An exposed β-strand poses a double chemical problem for a binder: its backbone offers hydrogen bonds that demand precise alignment, while the side chains around it mix nonpolar surface with polar and charged groups. The site examined here, on a bacterial DUF3467 domain-containing protein, was built from such strands and their neighboring loops. All structures and binding outcomes described below were computed, not measured.

Target sequence: MSGELRLDIDKETAKGHYSNLAVFSHTPSEFFLDFALVQPQGVAQVVARIITSPQHAKALMRSLADNIRKYEAQYGPIPDLPGGLPKPEGPQA

Starting minibinder, 87 residues: SGDIDEEAVLEILRGIDEELLERKVAREVERIVERYAEREGFEEYNVPFVFDYERYLRMKAEAIVEDVKTQEEAEEKAREVLEEYLQ

Modelled complex:
């Protein structure tokens, strides 16, 4: 590859999607990061799906945790909010 | 039109008890995620969810205002929504 590597974002993608709900799952080869918006009409719309490798998912987790630590160092602790869903019932792996 | 006072609609919706709304929304989210996971074939999954009462009510007010033509219609719909949580 002789060309210069660039990272760009188009205008539509830059608008982004607000998300208040996610569903993270995997197969042996892939992680699915589904982001959704819970709406008052009782519909939760998946607004984005990111499919990535297990190795990349692990790197994302570590990088996000680090960025959250930077945020908290500057702005104070992020409170734990009520409203998390309970874990699904049944045997855990 | 653009003459509907969304903040007045939002104030009516603020009559909804926050804890009750959160519990109802959480139950609905749990149910719909379970069905979604089944359809998608997800066997092992995690569900981060954050309920933001003020933002949720603001989204509801915006939806009501977009769906009607007059301030009176908007406030009536907001009161109907509120009534669902007084039972």
């Amino acid at each position: 590859m002789s060309g210069e590597l660039r990272l760009d974002i188009d205008k539509e993608t830059a608008k982004g999607h607000y998300s208040n709900l996610a569903v993270f799952s995997h197969t042996p080869s892939e992680f699915f990061l589904d982001f959704a918006l819970v709406q008052p009409q009782g519909v939760a719309q998946v607004v984005a799906r990111i499919i990535t490798s297990p190795q990349h998912a692990k790197a994302l987790m570590r990088s996000l945790a680090d960025n959250i630590r930077k945020y908290e160092a500057q702005y104070g602790p992020i409170p734990d909010l009520p409203g998390g869903l309970p874990k699904p019932e049944g045997p855990q792996a | 039109s653009g003459d509907i006072d969304e903040e007045a609609v939002l104030e009516i919706l603020r009559g909804i008890d926050e804890e009750l709304l959160e519990r109802k929304v959480a139950r609905e989210v749990e149910r719909i995620v379970e069905r979604y996971a089944e359809r998608e074939g997800f066997e092992e999954y995690n569900v981060p969810f954050v309920f933001d009462y003020e933002r949720y009510l603001r989204m509801k007010a915006e939806a009501i205002v977009e769906d009607v033509k007059t301030q009176e219609e908007a406030e009536e719909k907001a009161r109907e929504v509120l009534e669902e949580y007084l039972q």

In the starting model, the binder's strand paired with the backbone of target Asn20, Ala22 and Phe24. Its second helix and the following loop lay across target Leu21, Val23 and Ser25 and reached Asp34 and Arg49, while its third helix faced target Tyr18 and Pro40. Each mutant was made from, and compared with, the best design so far.

The first mutant, F42I, changed a binder loop residue that rested against target Val23, Ser25 and Phe32. It was a poorer predicted binder. No reliable pose emerged, so the isoleucine's contacts were unknown, but a shorter, β-branched side chain may have been unable to span the surface covered by the ring.

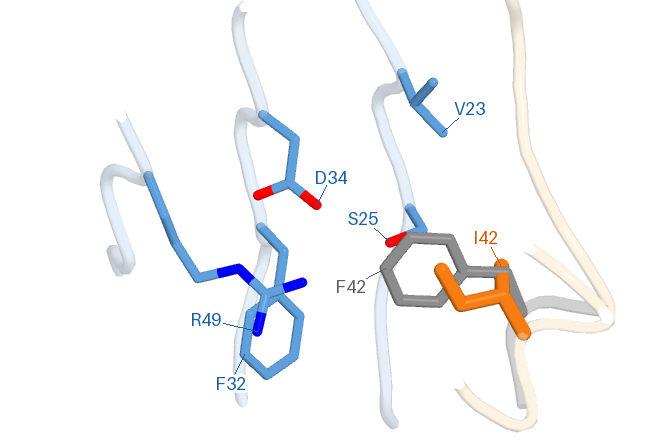
F42I beside target Val23, Ser25 and Phe32, with the old side chain in gray, the new one in orange and target residues in blue. Dashes in these pictures mark polar contacts in a single prediction; the text counts only contacts that most of the models share.

In the third helix, R55N replaced an arginine that lay against target Tyr18. The edit was predicted to be neutral and was not kept. Asparagine only grazed Tyr18, and binder Met59 lost contact with target Leu37, suggesting that neither contact contributed much.

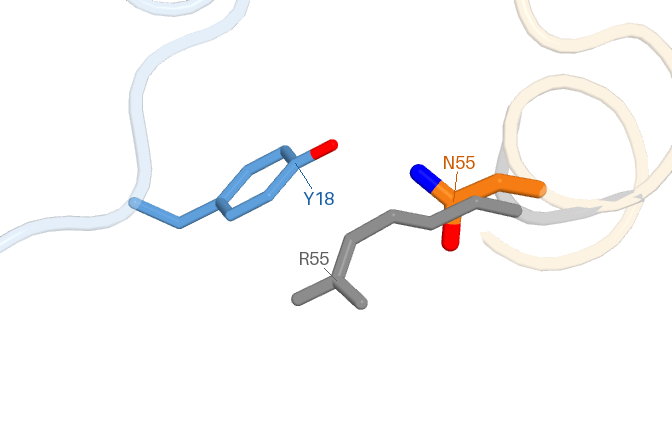
R55N beside target Tyr18.

F49Y added a hydroxyl to the binder's strand phenylalanine, which touched target Asn20, Leu21 and Val38. Predicted binding was about the same, and phenylalanine stayed. The tyrosine held on to Leu21 and Val38 and exchanged Asn20 for target Leu85, while binder Ile32 came away from target Ala44. Either aromatic ring seemed able to cover this nonpolar patch.

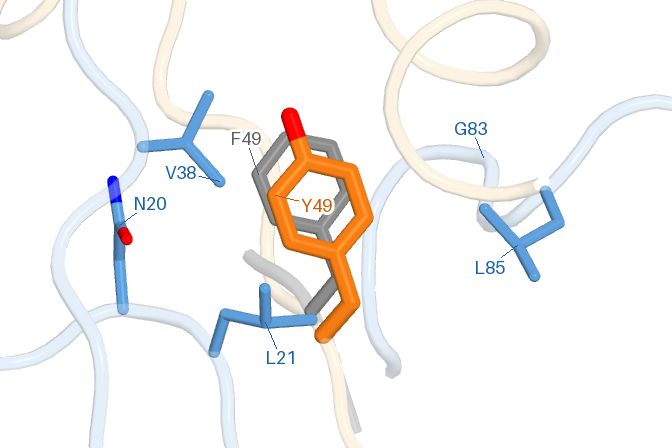
F49Y among target Asn20, Leu21, Val38 and Leu85.

K60W put tryptophan in place of a third-helix lysine that leaned on target Pro40. The predicted gain was large, and this mutant became the best design so far. Tryptophan met the same proline, so the likely difference was the quality of the contact. A broad, rigid indole can stack against a proline ring and bury more surface than a flexible, charged lysine.

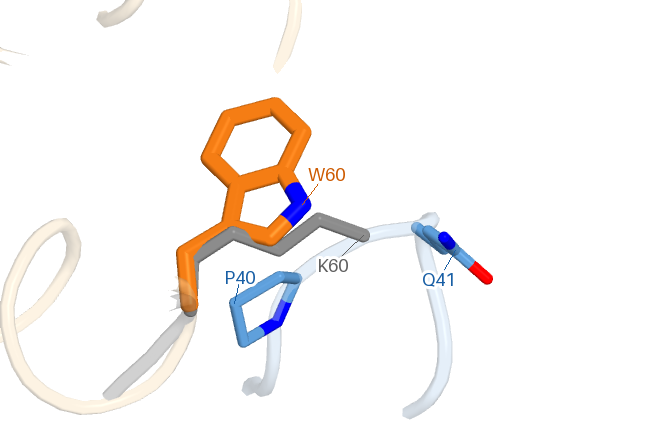
K60W next to target Pro40 and Gln41.

With binder Trp60 in place, I32V was combined with F42R. Ile32, in the second helix, only brushed target Gly42 and Ala44, whereas Phe42 covered target Val23, Ser25 and Phe32. Together the edits were predicted to diminish binding. Valine made no lasting contact. Arginine hydrogen-bonded to Ser25 and still touched Phe32, but it left Val23 and brought positive charge near target Arg49, and binder Glu44 lost its backbone hydrogen bond to Ser25. Repulsion and lost packing plausibly outweighed the new bond, although I32V may have contributed.

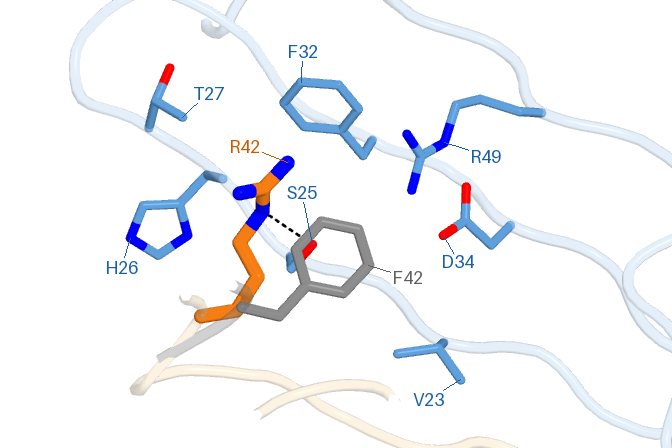
F42R with target Val23, Ser25, Phe32 and Arg49.

Another mutant paired Y36L with F42S. Binder Tyr36, in the second helix, hydrogen-bonded to target Asp34 and Arg49 and lay against Asp34 and Val46, next to the patch under binder Phe42. Predicted binding was far weaker. Leucine touched only target Val23, and serine found no steady partner. Binder Val29 and Val33 also lost target Leu21, and Val33 lost Val23. Removing both rings apparently loosened the helix from the target, though their shares could not be separated.

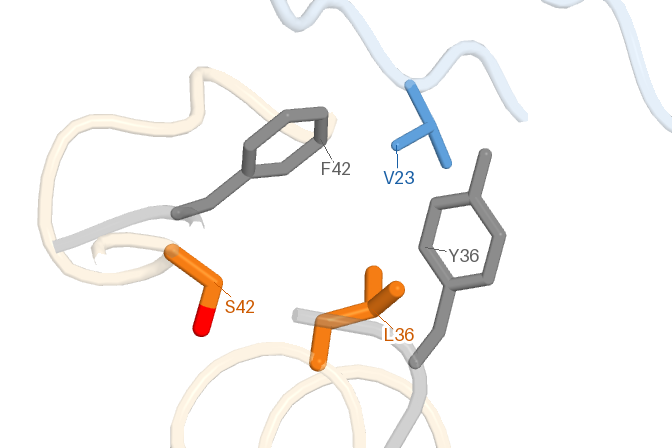
Y36L and F42S near target Val23, with the old binder superimposed on the new pose.

Y36V and W60I exchanged two aromatics for β-branched residues, one facing target Asp34, Val46 and Arg49 and the other target Pro40. The result was a much poorer predicted binder. It could not be placed on the target with confidence. Valine cannot reproduce tyrosine's side-chain hydrogen bonds and isoleucine has no flat face, so two separate anchors may have weakened at once.

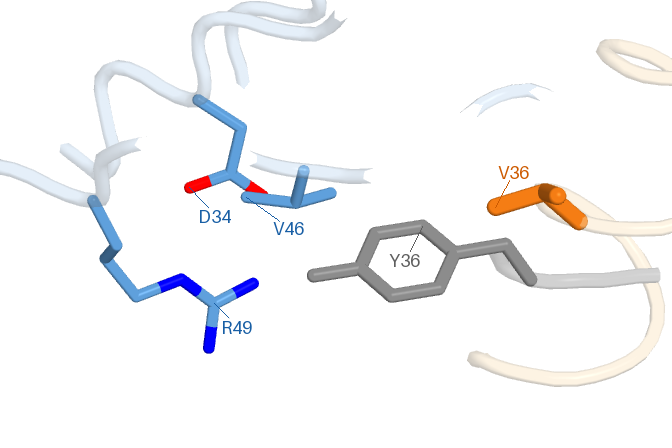
Y36V with target Asp34, Val46 and Arg49.

F42L and Y45S both altered the binder's loop, where the two rings shared target Val23 and Ser25 and Phe42 also reached target Phe32. The pair was predicted to be deleterious. Leucine retained only Ser25, serine made no stable contact, and the pose shifted. Target Phe24 took binder Pro48 instead of Asn46 as its backbone partner, and binder Glu44 lost its bond to Ser25. New contacts, including binder Phe49 with target Val23, evidently did not compensate. The loop's rings may have helped to hold the strands in register.

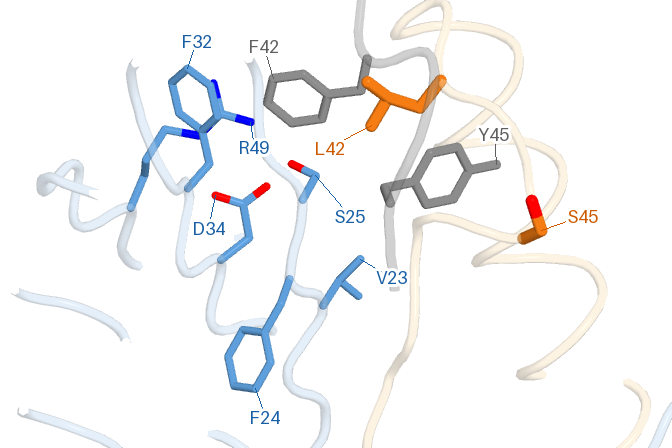
F42L and Y45S with target Val23, Phe24, Ser25 and Phe32.

Y56D introduced a carboxylate into the third helix, where tyrosine lay over target Gln39 and Pro40 and hydrogen-bonded to the Gln39 backbone. This brought a predicted loss. Aspartate bonded instead to target Tyr18 and Asn20, while binder Val50 lost its backbone bond to Asn20 and binder Met59 moved from Pro40 to Tyr18. Despite added contacts with target Leu81 and Gly83 elsewhere, the new polar bonds seemed a poor trade for strand pairing and coverage of the proline.

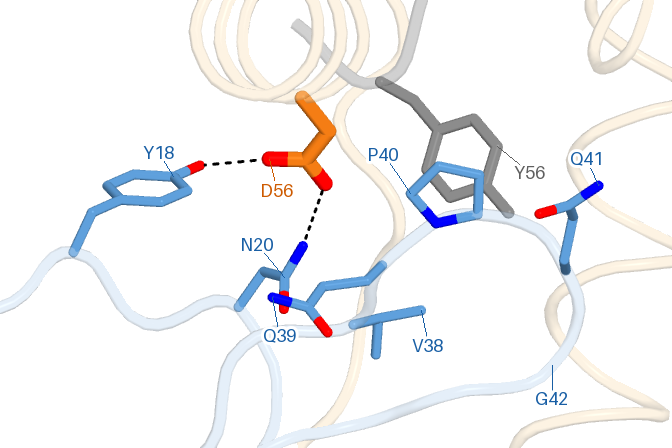
Y56D among target Tyr18, Asn20, Gln39 and Pro40.

F49T was then combined with W60V, replacing the ring on target Asn20, Leu21 and Val38 and the ring on target Pro40. These edits were predicted to diminish binding greatly. No dependable pose was obtained. Both side chains were much smaller, making lost nonpolar burial a reasonable explanation, but neither edit could be singled out.

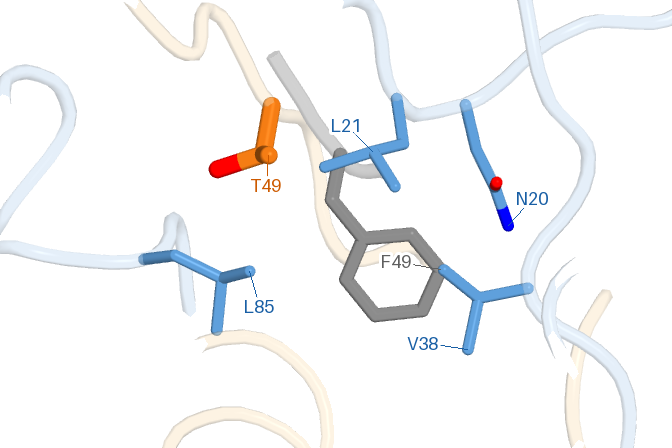
F49T with target Asn20, Leu21, Val38 and Leu85.

R55P returned to the binder arginine beside target Tyr18. Predicted binding was weaker. Proline had no persistent contact with the target, but asparagine had nearly given up the same contact without penalty. The likelier cause was therefore the backbone, since proline lacks an amide hydrogen and can distort a helix.

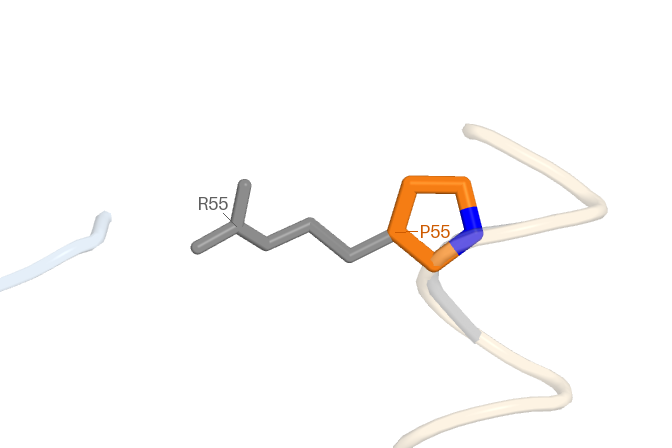
R55P, with the old binder superimposed on the new pose and no target residue near enough to be drawn.

In the binder's strand, P48V replaced a proline that made a backbone hydrogen bond with target Ala22 and sat against Ala22 and Phe24. The edit was predicted to be beneficial and was carried forward. Valine kept the hydrogen bond but neither packing contact, so the contacts did not explain the result. Valine's strong preference for β-structure may have steadied the strand in its pairing conformation.

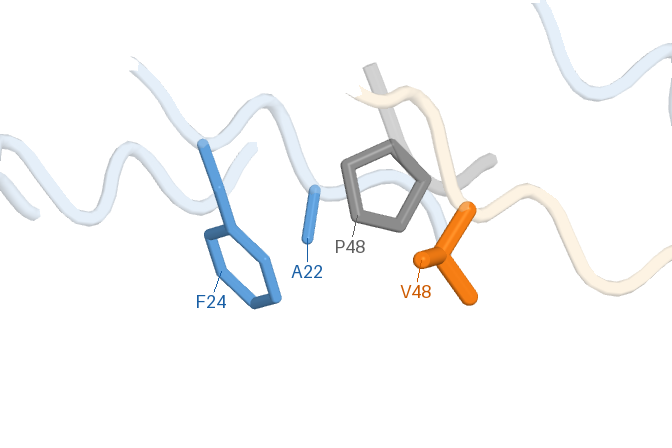
P48V opposite target Ala22 and Phe24.

Next, F42K and Y56M replaced the ring on target Val23, Ser25 and Phe32 and the one on target Gln39 and Pro40. This mutant was a poorer predicted binder than the best design so far. Like arginine before it, lysine hydrogen-bonded to Ser25 but left Val23 and approached the like charge of target Arg49, and binder Glu44 again lost its bond to Ser25. Methionine kept only Pro40. Either change could have been costly.

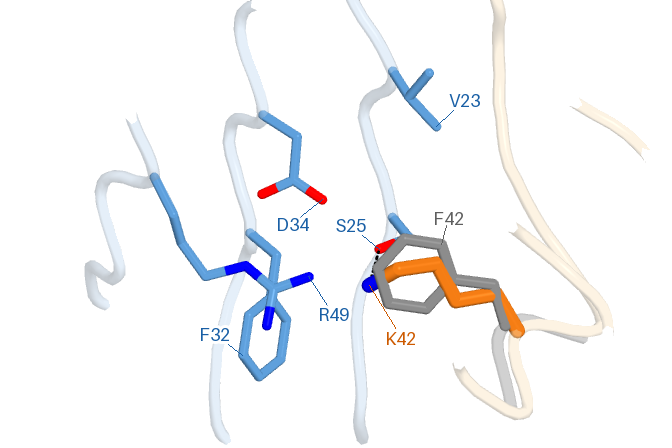
F42K with target Val23, Ser25, Phe32 and Arg49.

V47A and V50S made two of the binder's strand residues smaller. Val47 barely reached target Leu21, Ala22 and Leu85, and Val50 paired with the backbone of target Asn20. The combination was predicted to boost binding, and both edits were kept. Alanine remained only lightly in contact, while serine preserved the backbone bond and gained a contact with target Leu81. A smaller side chain may have let that target loop settle closer, but neither edit was tested alone.

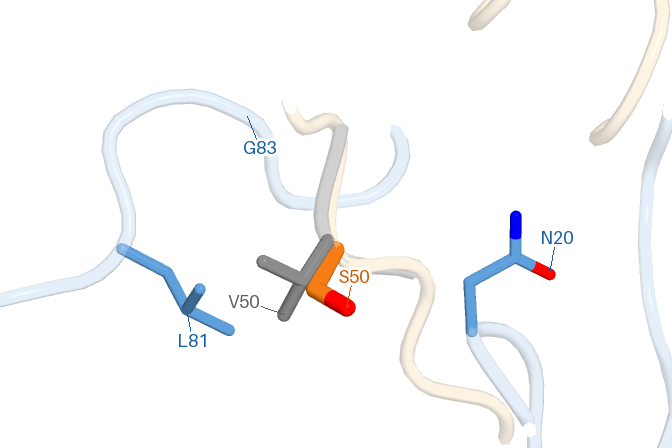
V50S near target Asn20, Leu81 and Gly83.

I12T, at a first-helix position with no regular target contact, was tried with F49V, where the ring now touched target Asn20, Leu21, Val38 and Leu85. A predicted loss followed. Threonine likewise stayed clear of the target, and valine reached only Leu85. Uncovering Leu21 and Val38 was a plausible cause, although an effect of I12T on the binder's fold could not be excluded.

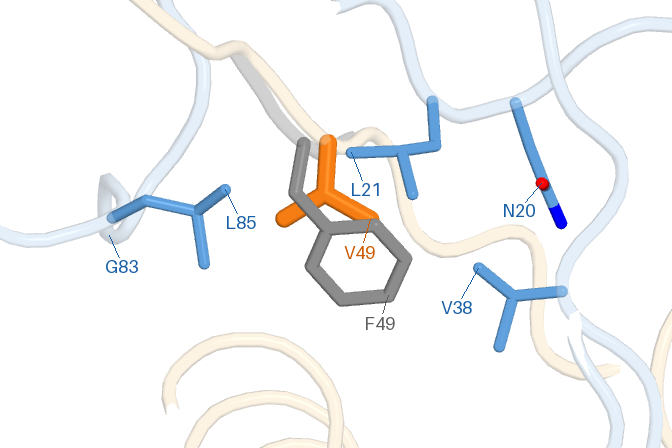
F49V among target Asn20, Leu21, Val38 and Leu85.

V48Y and F49I changed adjacent strand residues, the first paired with target Ala22 and the second seated on target Asn20, Leu21, Val38 and Leu85. The pair was predicted to be strongly deleterious. Tyrosine kept the backbone bond but added no packing, and isoleucine retained only Val38 and Leu85. Neighboring strand side chains point in opposite directions, so a ring at position 48 probably could not stand in for the one removed at 49. How much each edit cost remained unresolved.

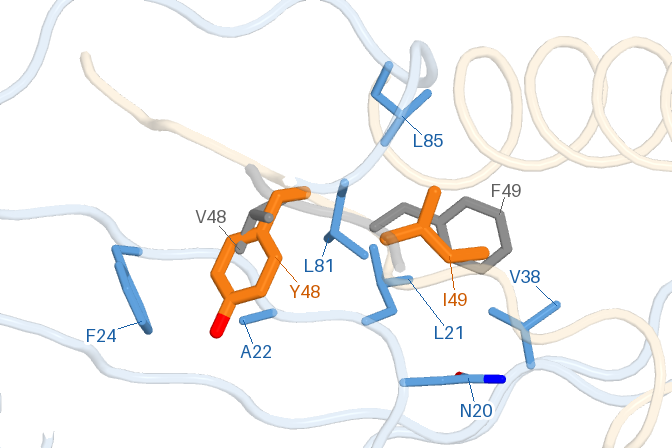
V48Y and F49I with target Asn20, Leu21, Ala22, Phe24, Val38 and Leu85.

In the second helix, E28F replaced a glutamate that just skimmed target Gly42. Predicted binding was essentially unchanged, and the edit was set aside. Phenylalanine settled against target Val38 and Gly42, but binder Ile32 lost target Ala44, so one peripheral contact may simply have offset another.

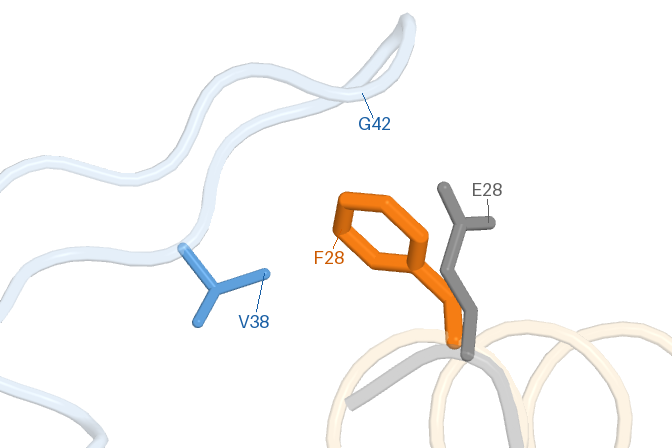
E28F beside target Val38 and Gly42.

A26W enlarged an alanine in the same helix that had only glancing contact with target Leu85. It was predicted to be neutral, and alanine was retained. The indole did rest on Leu85, but that residue lay in a target loop that was perhaps too mobile or exposed to reward the extra bulk.

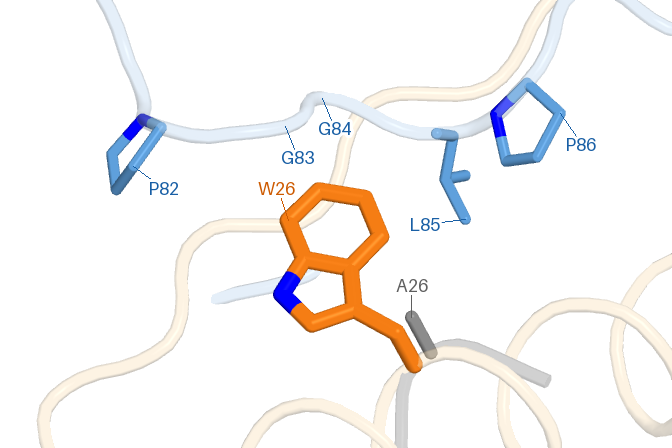
A26W along the target loop from Pro82 to Pro86, including Leu85.

Y36N put a short amide in place of the tyrosine that bonded to target Asp34 and Arg49 and touched Val46. The edit was predicted to diminish binding. Asparagine made no sustained contact, binder Phe42 lost target Val23, and binder Glu44 lost its bond to target Ser25. Polarity alone appeared insufficient here, probably because the ring both supplied packing and carried the hydroxyl within reach of its partners.

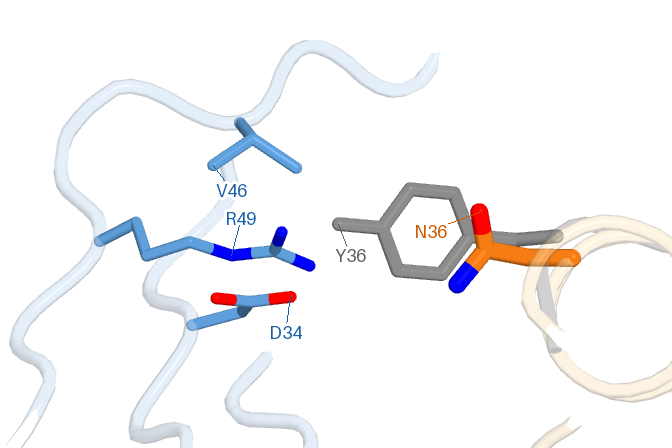
Y36N with target Asp34, Val46 and Arg49.

The best design overall carried V47A, P48V, V50S and K60W. It was a far better predicted binder than the starting design, and its interface was modelled with confidence.

Final sequence: SGDIDEEAVLEILRGIDEELLERKVAREVERIVERYAEREGFEEYNAVFSFDYERYLRMWAEAIVEDVKTQEEAEEKAREVLEEYLQ

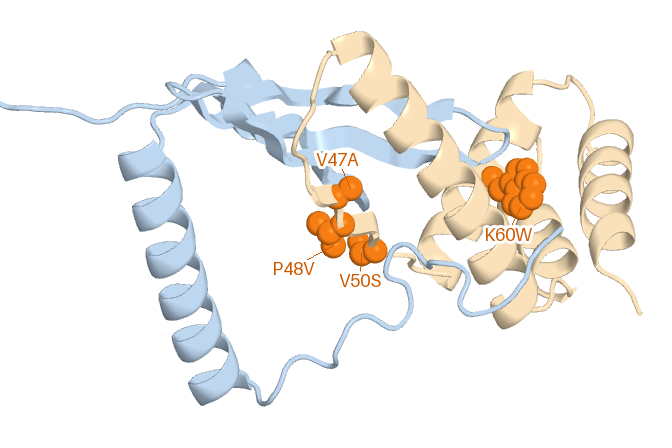
The whole final complex, with the target in pale blue, the binder in pale orange and side chains that differ from the start as orange spheres.

For this target, the predictions favored a paired strand flanked by aromatic side chains. Binder positions 46, 48 and 50 supplied backbone hydrogen bonds to target Phe24, Ala22 and Asn20, with valine preferred over proline at 48 and the small Ala47 and Ser50 favored as a pair. Position 49 called for phenylalanine or tyrosine over target Leu21 and Val38. On one flank, target Pro40 was best covered by binder Tyr56 and Trp60, the latter giving the largest predicted gain. On the other, the models favored binder Tyr36 for reaching target Asp34 and Arg49, and binder Phe42 and Tyr45 over target Val23 and Ser25, although Tyr45 was never changed alone. Binder Val29 and Val33 added nonpolar packing and Glu40 a salt bridge to Arg49, but these were not varied.

The predictions disfavored mutants that traded those rings for smaller or charged residues, placed positive charge at position 42 near target Arg49, or put proline at helical position 55. Extra bulk at binder positions 26 and 28 brought no predicted benefit, so aromatic side chains were favored at specific sites rather than wherever they could reach the target.